# Side-chain changes in a minibinder against a Leptospira BrnT toxin

The target is a BrnT family toxin from Leptospira.

Target sequence: MILWDEAKNNKLKRERGVSFETVEQMILDRKITDIIDTPSGNHPGQESFVIKIQDQYYYVPFKIVDRDIILITIIPTRKLRRRYEK

Starting minibinder: NEEEEEEEEEEEVRSRSEEEEQLETLMIIIEIFYELLKRNRKGGEELEDRAFRILKRFADDEMIEEALSRVPPEQAEAIRRILERKRARAQ

Computed backbone of the complex, before any changes:
Amino acid sequence: MILWDEAKNNKLKRERGVSFETVEQMILDRKITDIIDTPSGNHPGQESFVIKIQDQYYYVPFKIVDRDIILITIIPTRKLRRRYEK
Amino acid sequence: NEEEEEEEEEEEVRSRSEEEEQLETLMIIIEIFYELLKRNRKGGEELEDRAFRILKRFADDEMIEEALSRVPPEQAEAIRRILERKRARAQ
Repeated sequence: MILWDEAKNNKLKRERGVSFETVEQMILDRKITDIIDTPSGNHPGQESFVIKIQDQYYYVPFKIVDRDIILITIIPTRKLRRRYEK
Repeated sequence: NEEEEEEEEEEEVRSRSEEEEQLETLMIIIEIFYELLKRNRKGGEELEDRAFRILKRFADDEMIEEALSRVPPEQAEAIRRILERKRARAQ
């Protein structure tokens, strides 16, 4: 399953206008731009989904626990745009 | 003891439901990696290593093979080839 912390989800909705439900739907629809190593140096070996919502790129760190995908957060990024656009 | 029997039945039913959902999630992950690998020919080795790690972290070989039997043959063949190559190099 695809799971997340609902308190974190509510904070993301309030502060960034994004939600884990949107990320889940994009995964289910196979609308994933990339899967990369998480850019932060604090989590070696962790991976992130890269997604585009409207005209904004995000990376979404996740972990795998008991055959579930746990979404951790949704972080906007401007640096990754060049990687996926001309 | 009725409580023990109920606990065993609940655990078995939950396990089958969770396994089917996990299988569906695994199939989606496979399809995503297949599409990314087709698109990203130059940097494929890092993406292939990532695919191997994520798939093996997510499921055992039996579950992976079941998922591969349910996705389109082209995707199954491509992903199976990657898994075989990476497994051989790990030895």

All structures here were generated by a model, and every effect on binding was predicted from those structures, not measured.

## 1. G43R

The first mutant replaced G43, a binder loop residue with no stable contact to the target, with arginine. It ranked about level with the starting design, which remained the reference, the best design so far.

R43 formed a salt bridge with target D34 but also lay near the positive charge of target R83. Elsewhere, binder R50 gained a salt bridge to target E47 while binder R53 lost one to target D37. The gains and costs may have cancelled.

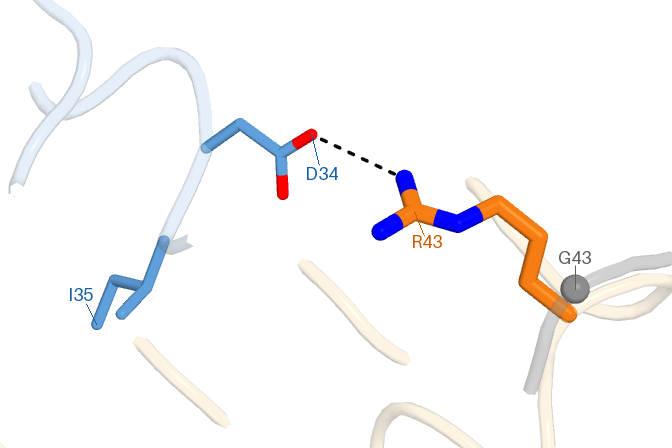
G43R beside target D34 and I35, with the old residue in gray, the new side chain in orange and target residues in blue. In every panel, a dashed line is a polar contact in that particular model; some don't hold up in repeat predictions, and the text doesn't count them.

## 2. E21D and I54V

Binder E21, in helix 1, rested against target M1, and binder I54, in helix 2, against target E47. Shortening both, with E21D and I54V, was predicted to be harmless, but brought no gain and was not kept.

D21 only grazed M1, whereas V54 still reached E47. The interface apparently depended little on the full length of either side chain.

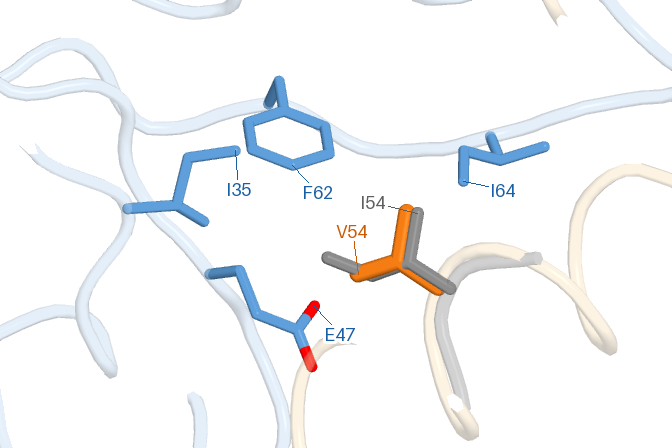
I54V with target I35, E47, F62 and I64.

## 3. Q22E

Q22, in binder helix 1, hydrogen-bonded to the backbone of target D66 and lay against target R67. With Q22E, predicted affinity hardly moved, and the reference stood.

Glutamate stayed against R67 and formed a salt bridge with it, but the backbone hydrogen bond disappeared. One polar interaction seems to have been exchanged for another of similar worth.

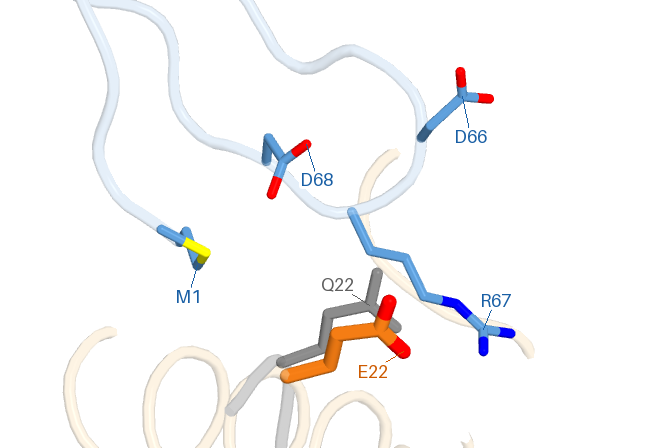
Q22E among target M1, D66, R67 and D68.

## 4. E21Q

E21Q removed the charge from the binder residue that touched target M1, while preserving its length. The mutant ranked neither better nor worse and was set aside.

Q21 made only faint contact with M1. Since aspartate had also been tolerated here, the M1 contact was probably peripheral.

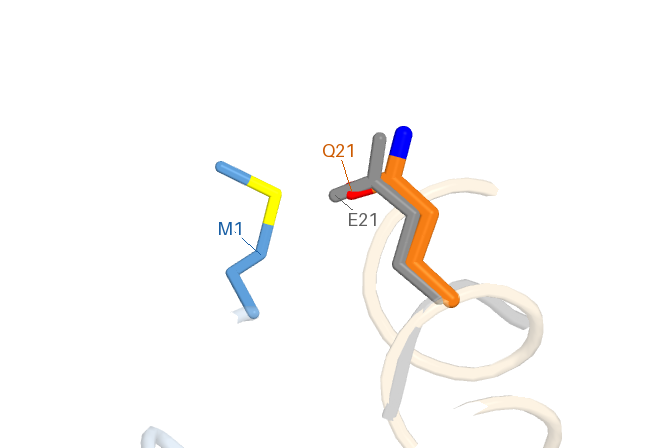
E21Q next to target M1.

## 5. I28V

Binder I28, in helix 1, packed against target I27 and L28, both helical, and R30 in the loop that follows. Trimming it with I28V was computed to be neutral, so the reference was unchanged.

Valine maintained the same contacts. The extra carbon of isoleucine apparently added little on this largely hydrophobic patch.

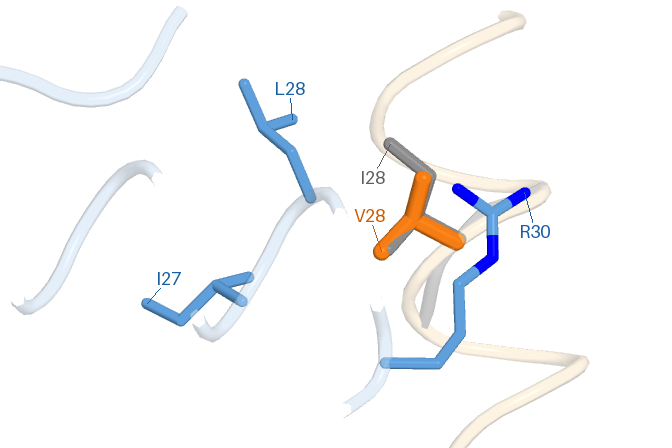
V28 of the I28V mutant facing target I27, L28 and R30.

## 6. I28T

I28T placed a small, hydroxyl-bearing side chain where binder I28 met target I27, L28 and R30. Predicted affinity stayed about the same, and the mutation was not carried forward.

T28 touched I27 and R30 but no longer L28, and binder I32 picked up a contact with target I27. Threonine is shaped like valine and retains a methyl group, which may explain why its polarity was tolerated.

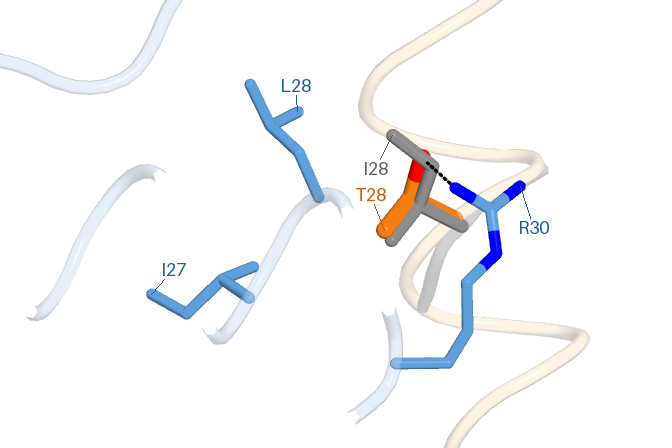
I28T against target I27, L28 and R30.

## 7. I28Q

I28Q offered the same target residues, I27, L28 and R30, a longer side chain ending in an amide. This mutant was predicted to bind much more weakly and was discarded.

Q28 merely brushed I27 and L28. Binder I32 also lost its packing with target R30, as did binder R57 with target I64. A long polar group probably fitted the patch poorly and disturbed how the binder sat, in a way that compact threonine had not.

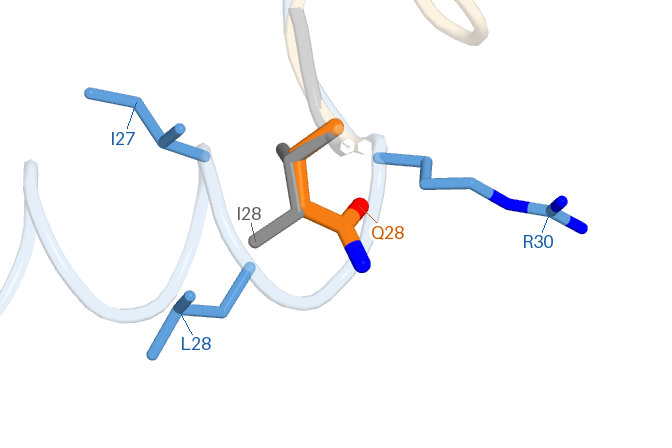
I28Q with target I27, L28 and R30.

## 8. R39L and I54E

Binder R39, in helix 1, donated a hydrogen bond to the backbone of target T33, while binder I54 lay against target E47. The combination of R39L and I54E ranked far worse than the reference and was dropped.

L39 had no lasting contact with the target. E54 still touched E47, now bringing like charges together. Salt bridges from binder R53 to target D37 and from binder R57 to target E47 vanished, although binder R50 gained one to E47. Repulsion is a plausible cause, but neither mutation was tested alone, so the blame could not be divided.

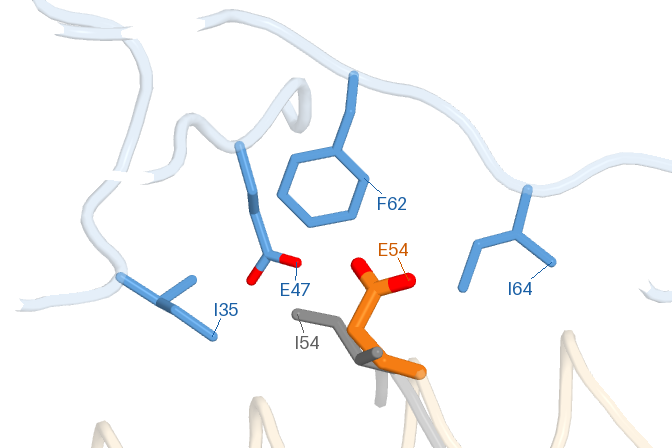
I54E amid target I35, E47, F62 and I64.

## 9. E35S

E35, in binder helix 1, made only glancing contact with target R30. E35S was predicted to be harmless, with no advantage over the reference, and was left out.

Serine did not engage the target, and binder F58 gained a contact with target I69. Although E35 had been near an opposite charge, it seems to have contributed little.

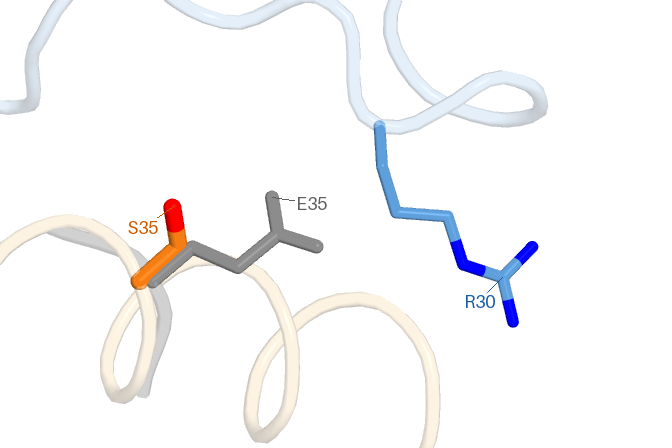
E35S near target R30.

## 10. R39K

R39K conserved the positive charge of the binder residue that hydrogen-bonded to the backbone of target T33. The ranking was essentially unchanged, and arginine was retained.

K39 scarcely reached T33, and the hydrogen bond was gone. That bond therefore looked dispensable, at least with a basic residue still in place.

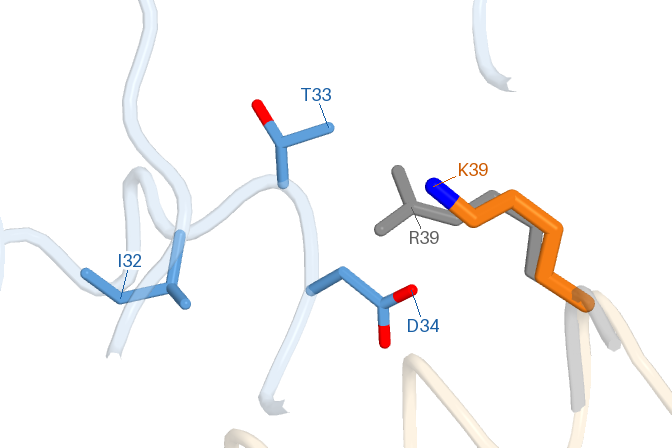
R39K alongside target I32, T33 and D34.

## 11. I32T

Binder I32, in helix 1, sat against R30 and I32 in a target loop. Predicted affinity decreased with I32T, and the mutation was rejected.

T32 still touched target I32 but lost R30. The smaller, more polar side chain probably covered less of the nonpolar surface, which includes the aliphatic part of the arginine. A substitution tolerated at binder position 28 thus carried a cost just one helical turn away.

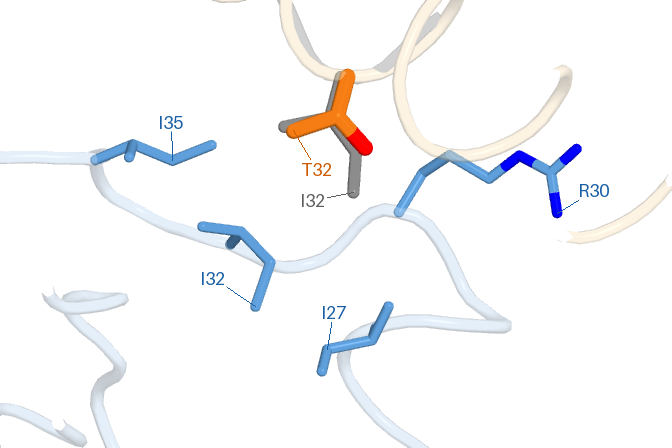
I32T with target I27, R30, I32 and I35.

## 12. F58H

F58, in binder helix 2, packed against target I64 and R67. Exchanging its ring for a smaller, polar one, F58H, was computed to be unfavorable, so the reference stayed.

H58 touched I64 and hydrogen-bonded to its backbone. Helix 1 contacts changed as well: binder E18 and E21 engaged target R67, E18 through a salt bridge, while E21 left target M1 and binder I28 left target I27 and L28. The new polar interactions apparently did not repay the lost hydrophobic packing.

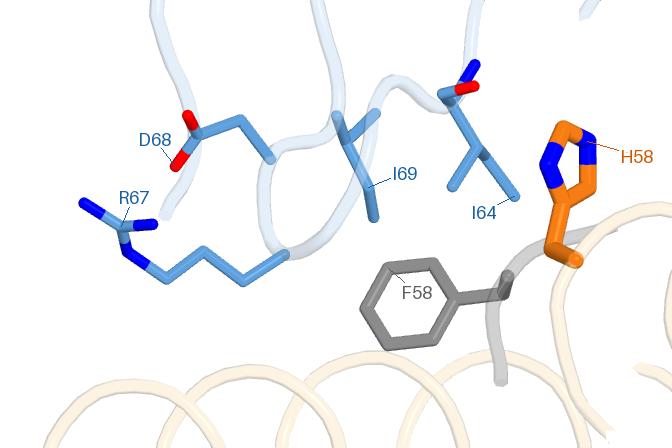
F58H beside target I64, R67, D68 and I69.

## 13. F58L

F58L put a branched aliphatic side chain in place of the binder ring that touched target I64 and R67. The mutant ranked better and became the new reference.

L58 packed against I64 and I69, both in target strands, and binder I29 gained a contact with target F49. Binder Q22 and M63 no longer packed against R67. Leucine probably fitted between the isoleucines better than a flat ring, letting helix 1 settle onto neighboring hydrophobic surface.

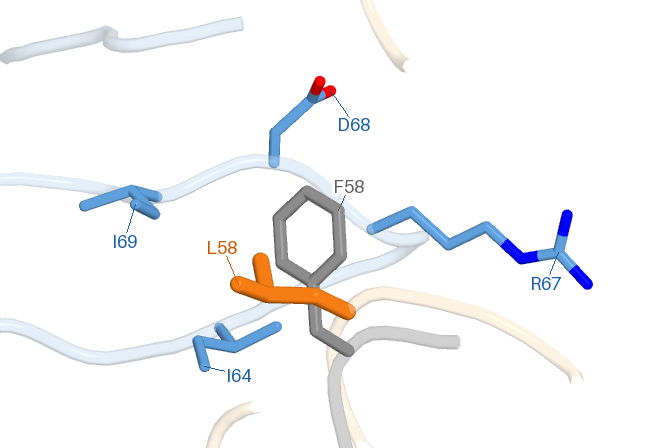
F58L with target I64, R67, D68 and I69.

## 14. M63F

In the F58L reference, M63 of binder helix 3 only skimmed target R67. M63F left predicted affinity about where it was and was not adopted.

F63 lay against R67, as did binder Q22 and L58, and binder T25 hydrogen-bonded to the backbone of target M1. However, L58 lost target I69, binder D60 lost its salt bridge to R67, and binder E31 stopped packing against target R30. The larger ring seems to have redistributed contacts without a net benefit.

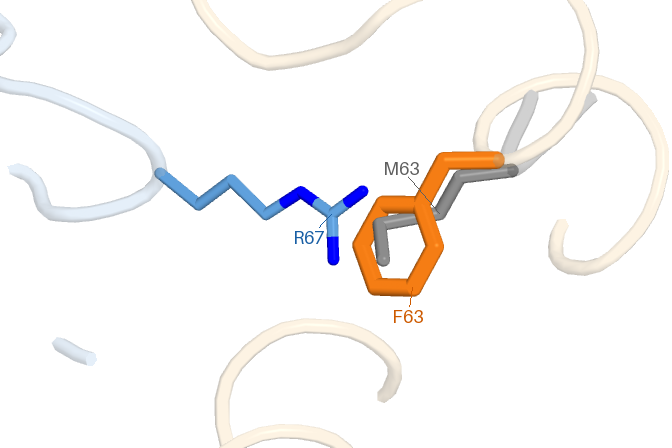
M63F next to target R67.

## 15. L58Q

Binder L58 contacted target I64 and I69, and L58Q substituted a polar side chain of similar size. Predicted affinity decreased sharply, so leucine stayed.

Q58 held on to I64 alone. Binder I29 lost target F49, binder I28 lost target I27 and L28, and binder E18 and E21 engaged target R67, much as with histidine. Both polar residues at position 58 had disrupted packing as far away as helix 1, suggesting that a hydrophobic side chain here helped position the whole binder.

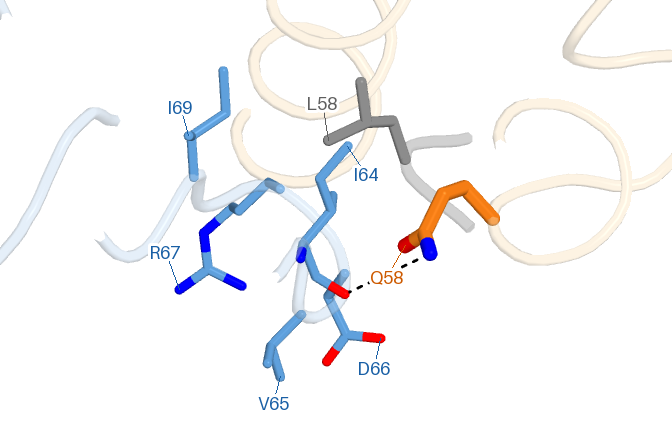
L58Q among target I64, V65, D66, R67 and I69.

## 16. I28A

I28A reduced the binder side chain facing target I27, L28 and R30 to a methyl group. This mutant was predicted to bind more tightly and became the reference, carrying both F58L and I28A.

Despite its size, alanine preserved those contacts. Binder T25 gained packing with target I2, and binder R50 formed a salt bridge to target E47 as binder R53 lost its bridge to target D37. A small, helix-favoring residue may have let helix 1 sit closer. That would fit the tolerance of valine and threonine and the penalty for glutamine, although those were tested before F58L.

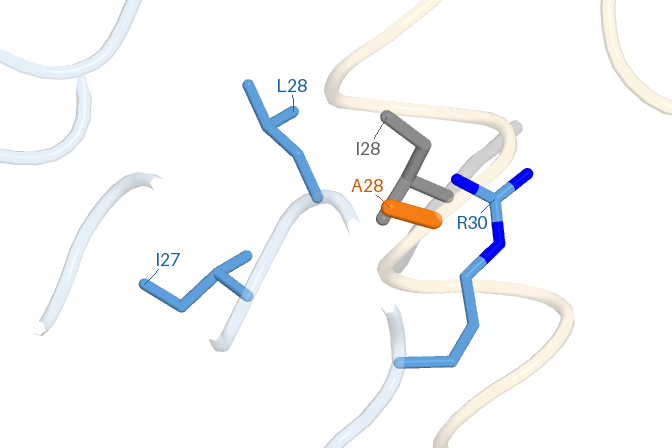
I28A facing target I27, L28 and R30.

## 17. N40F and G43R

Neither N40 nor G43, in the loop after binder helix 1, made a persistent contact with the target. Together, N40F and G43R were predicted to be helpful, and both were kept.

F40 packed against target D34 and Y84. R43 formed a salt bridge with D34 and a hydrogen bond to the backbone of target I35, while binder D60 lost its packing against target R67. The loop had joined the interface, which probably explained the gain. G43R alone had been neutral in the starting design, so F40 may have contributed directly or helped place the arginine, but N40F was never tested separately.

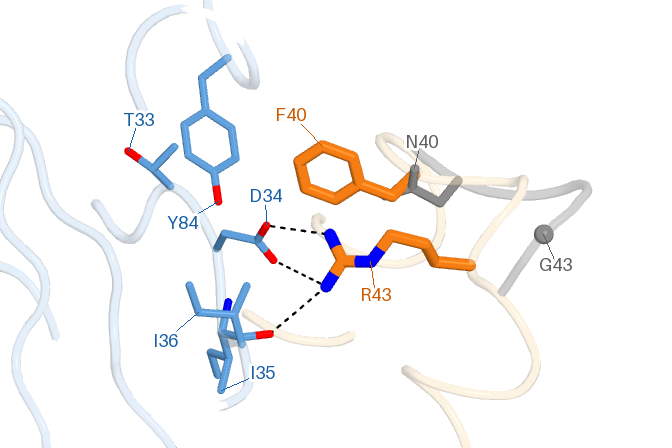
N40F and G43R with target T33, D34, I35, I36 and Y84.

## What the predictions favored

The best design combined I28A, N40F, G43R and F58L, and ranked far better than the start, with a confidently predicted interface.

Final minibinder: NEEEEEEEEEEEVRSRSEEEEQLETLMAIIEIFYELLKRFRKRGEELEDRAFRILKRLADDEMIEEALSRVPPEQAEAIRRILERKRARAQ

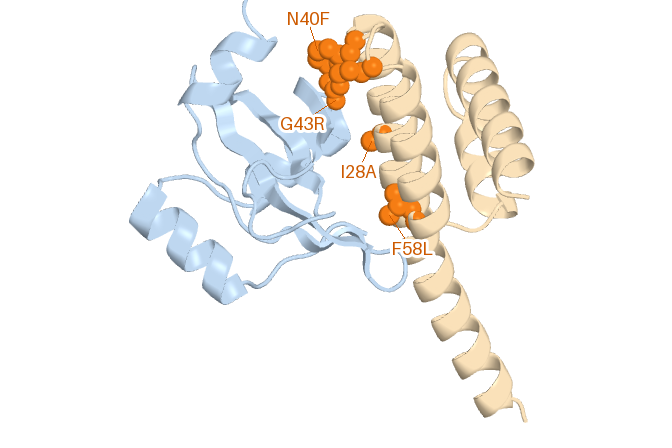
The final complex, with the target in pale blue, the binder in pale orange and the side chains that differ from the start as orange spheres.

The predictions favored well-fitted hydrophobic side chains at the center of the interface. Binder position 58 did best with leucine against target I64 and I69, and position 32 preferred isoleucine to threonine against target R30 and I32. Position 28 favored a small residue, alanine, against target I27, L28 and R30. Binder I29, F33 and L36 extended the packing over target F49, I69 and I35, though they were never varied.

Around this core, the modelled interface paired opposite charges: binder R50 and R53 with the acidic D37 and E47 region of the target, binder E31 with target R30, and binder D60 with target R67. The loop was favored with aromatic F40 and basic R43 together, near target D34, I35 and Y84. The changes tried at binder positions 21, 22, 35 and 63 mattered little, and an added salt bridge did not by itself ensure a better ranking.

The predictions argued against polar residues at binder positions 32 and 58, a long polar side chain at 28 and, less certainly, an acidic residue at 54 beside target E47.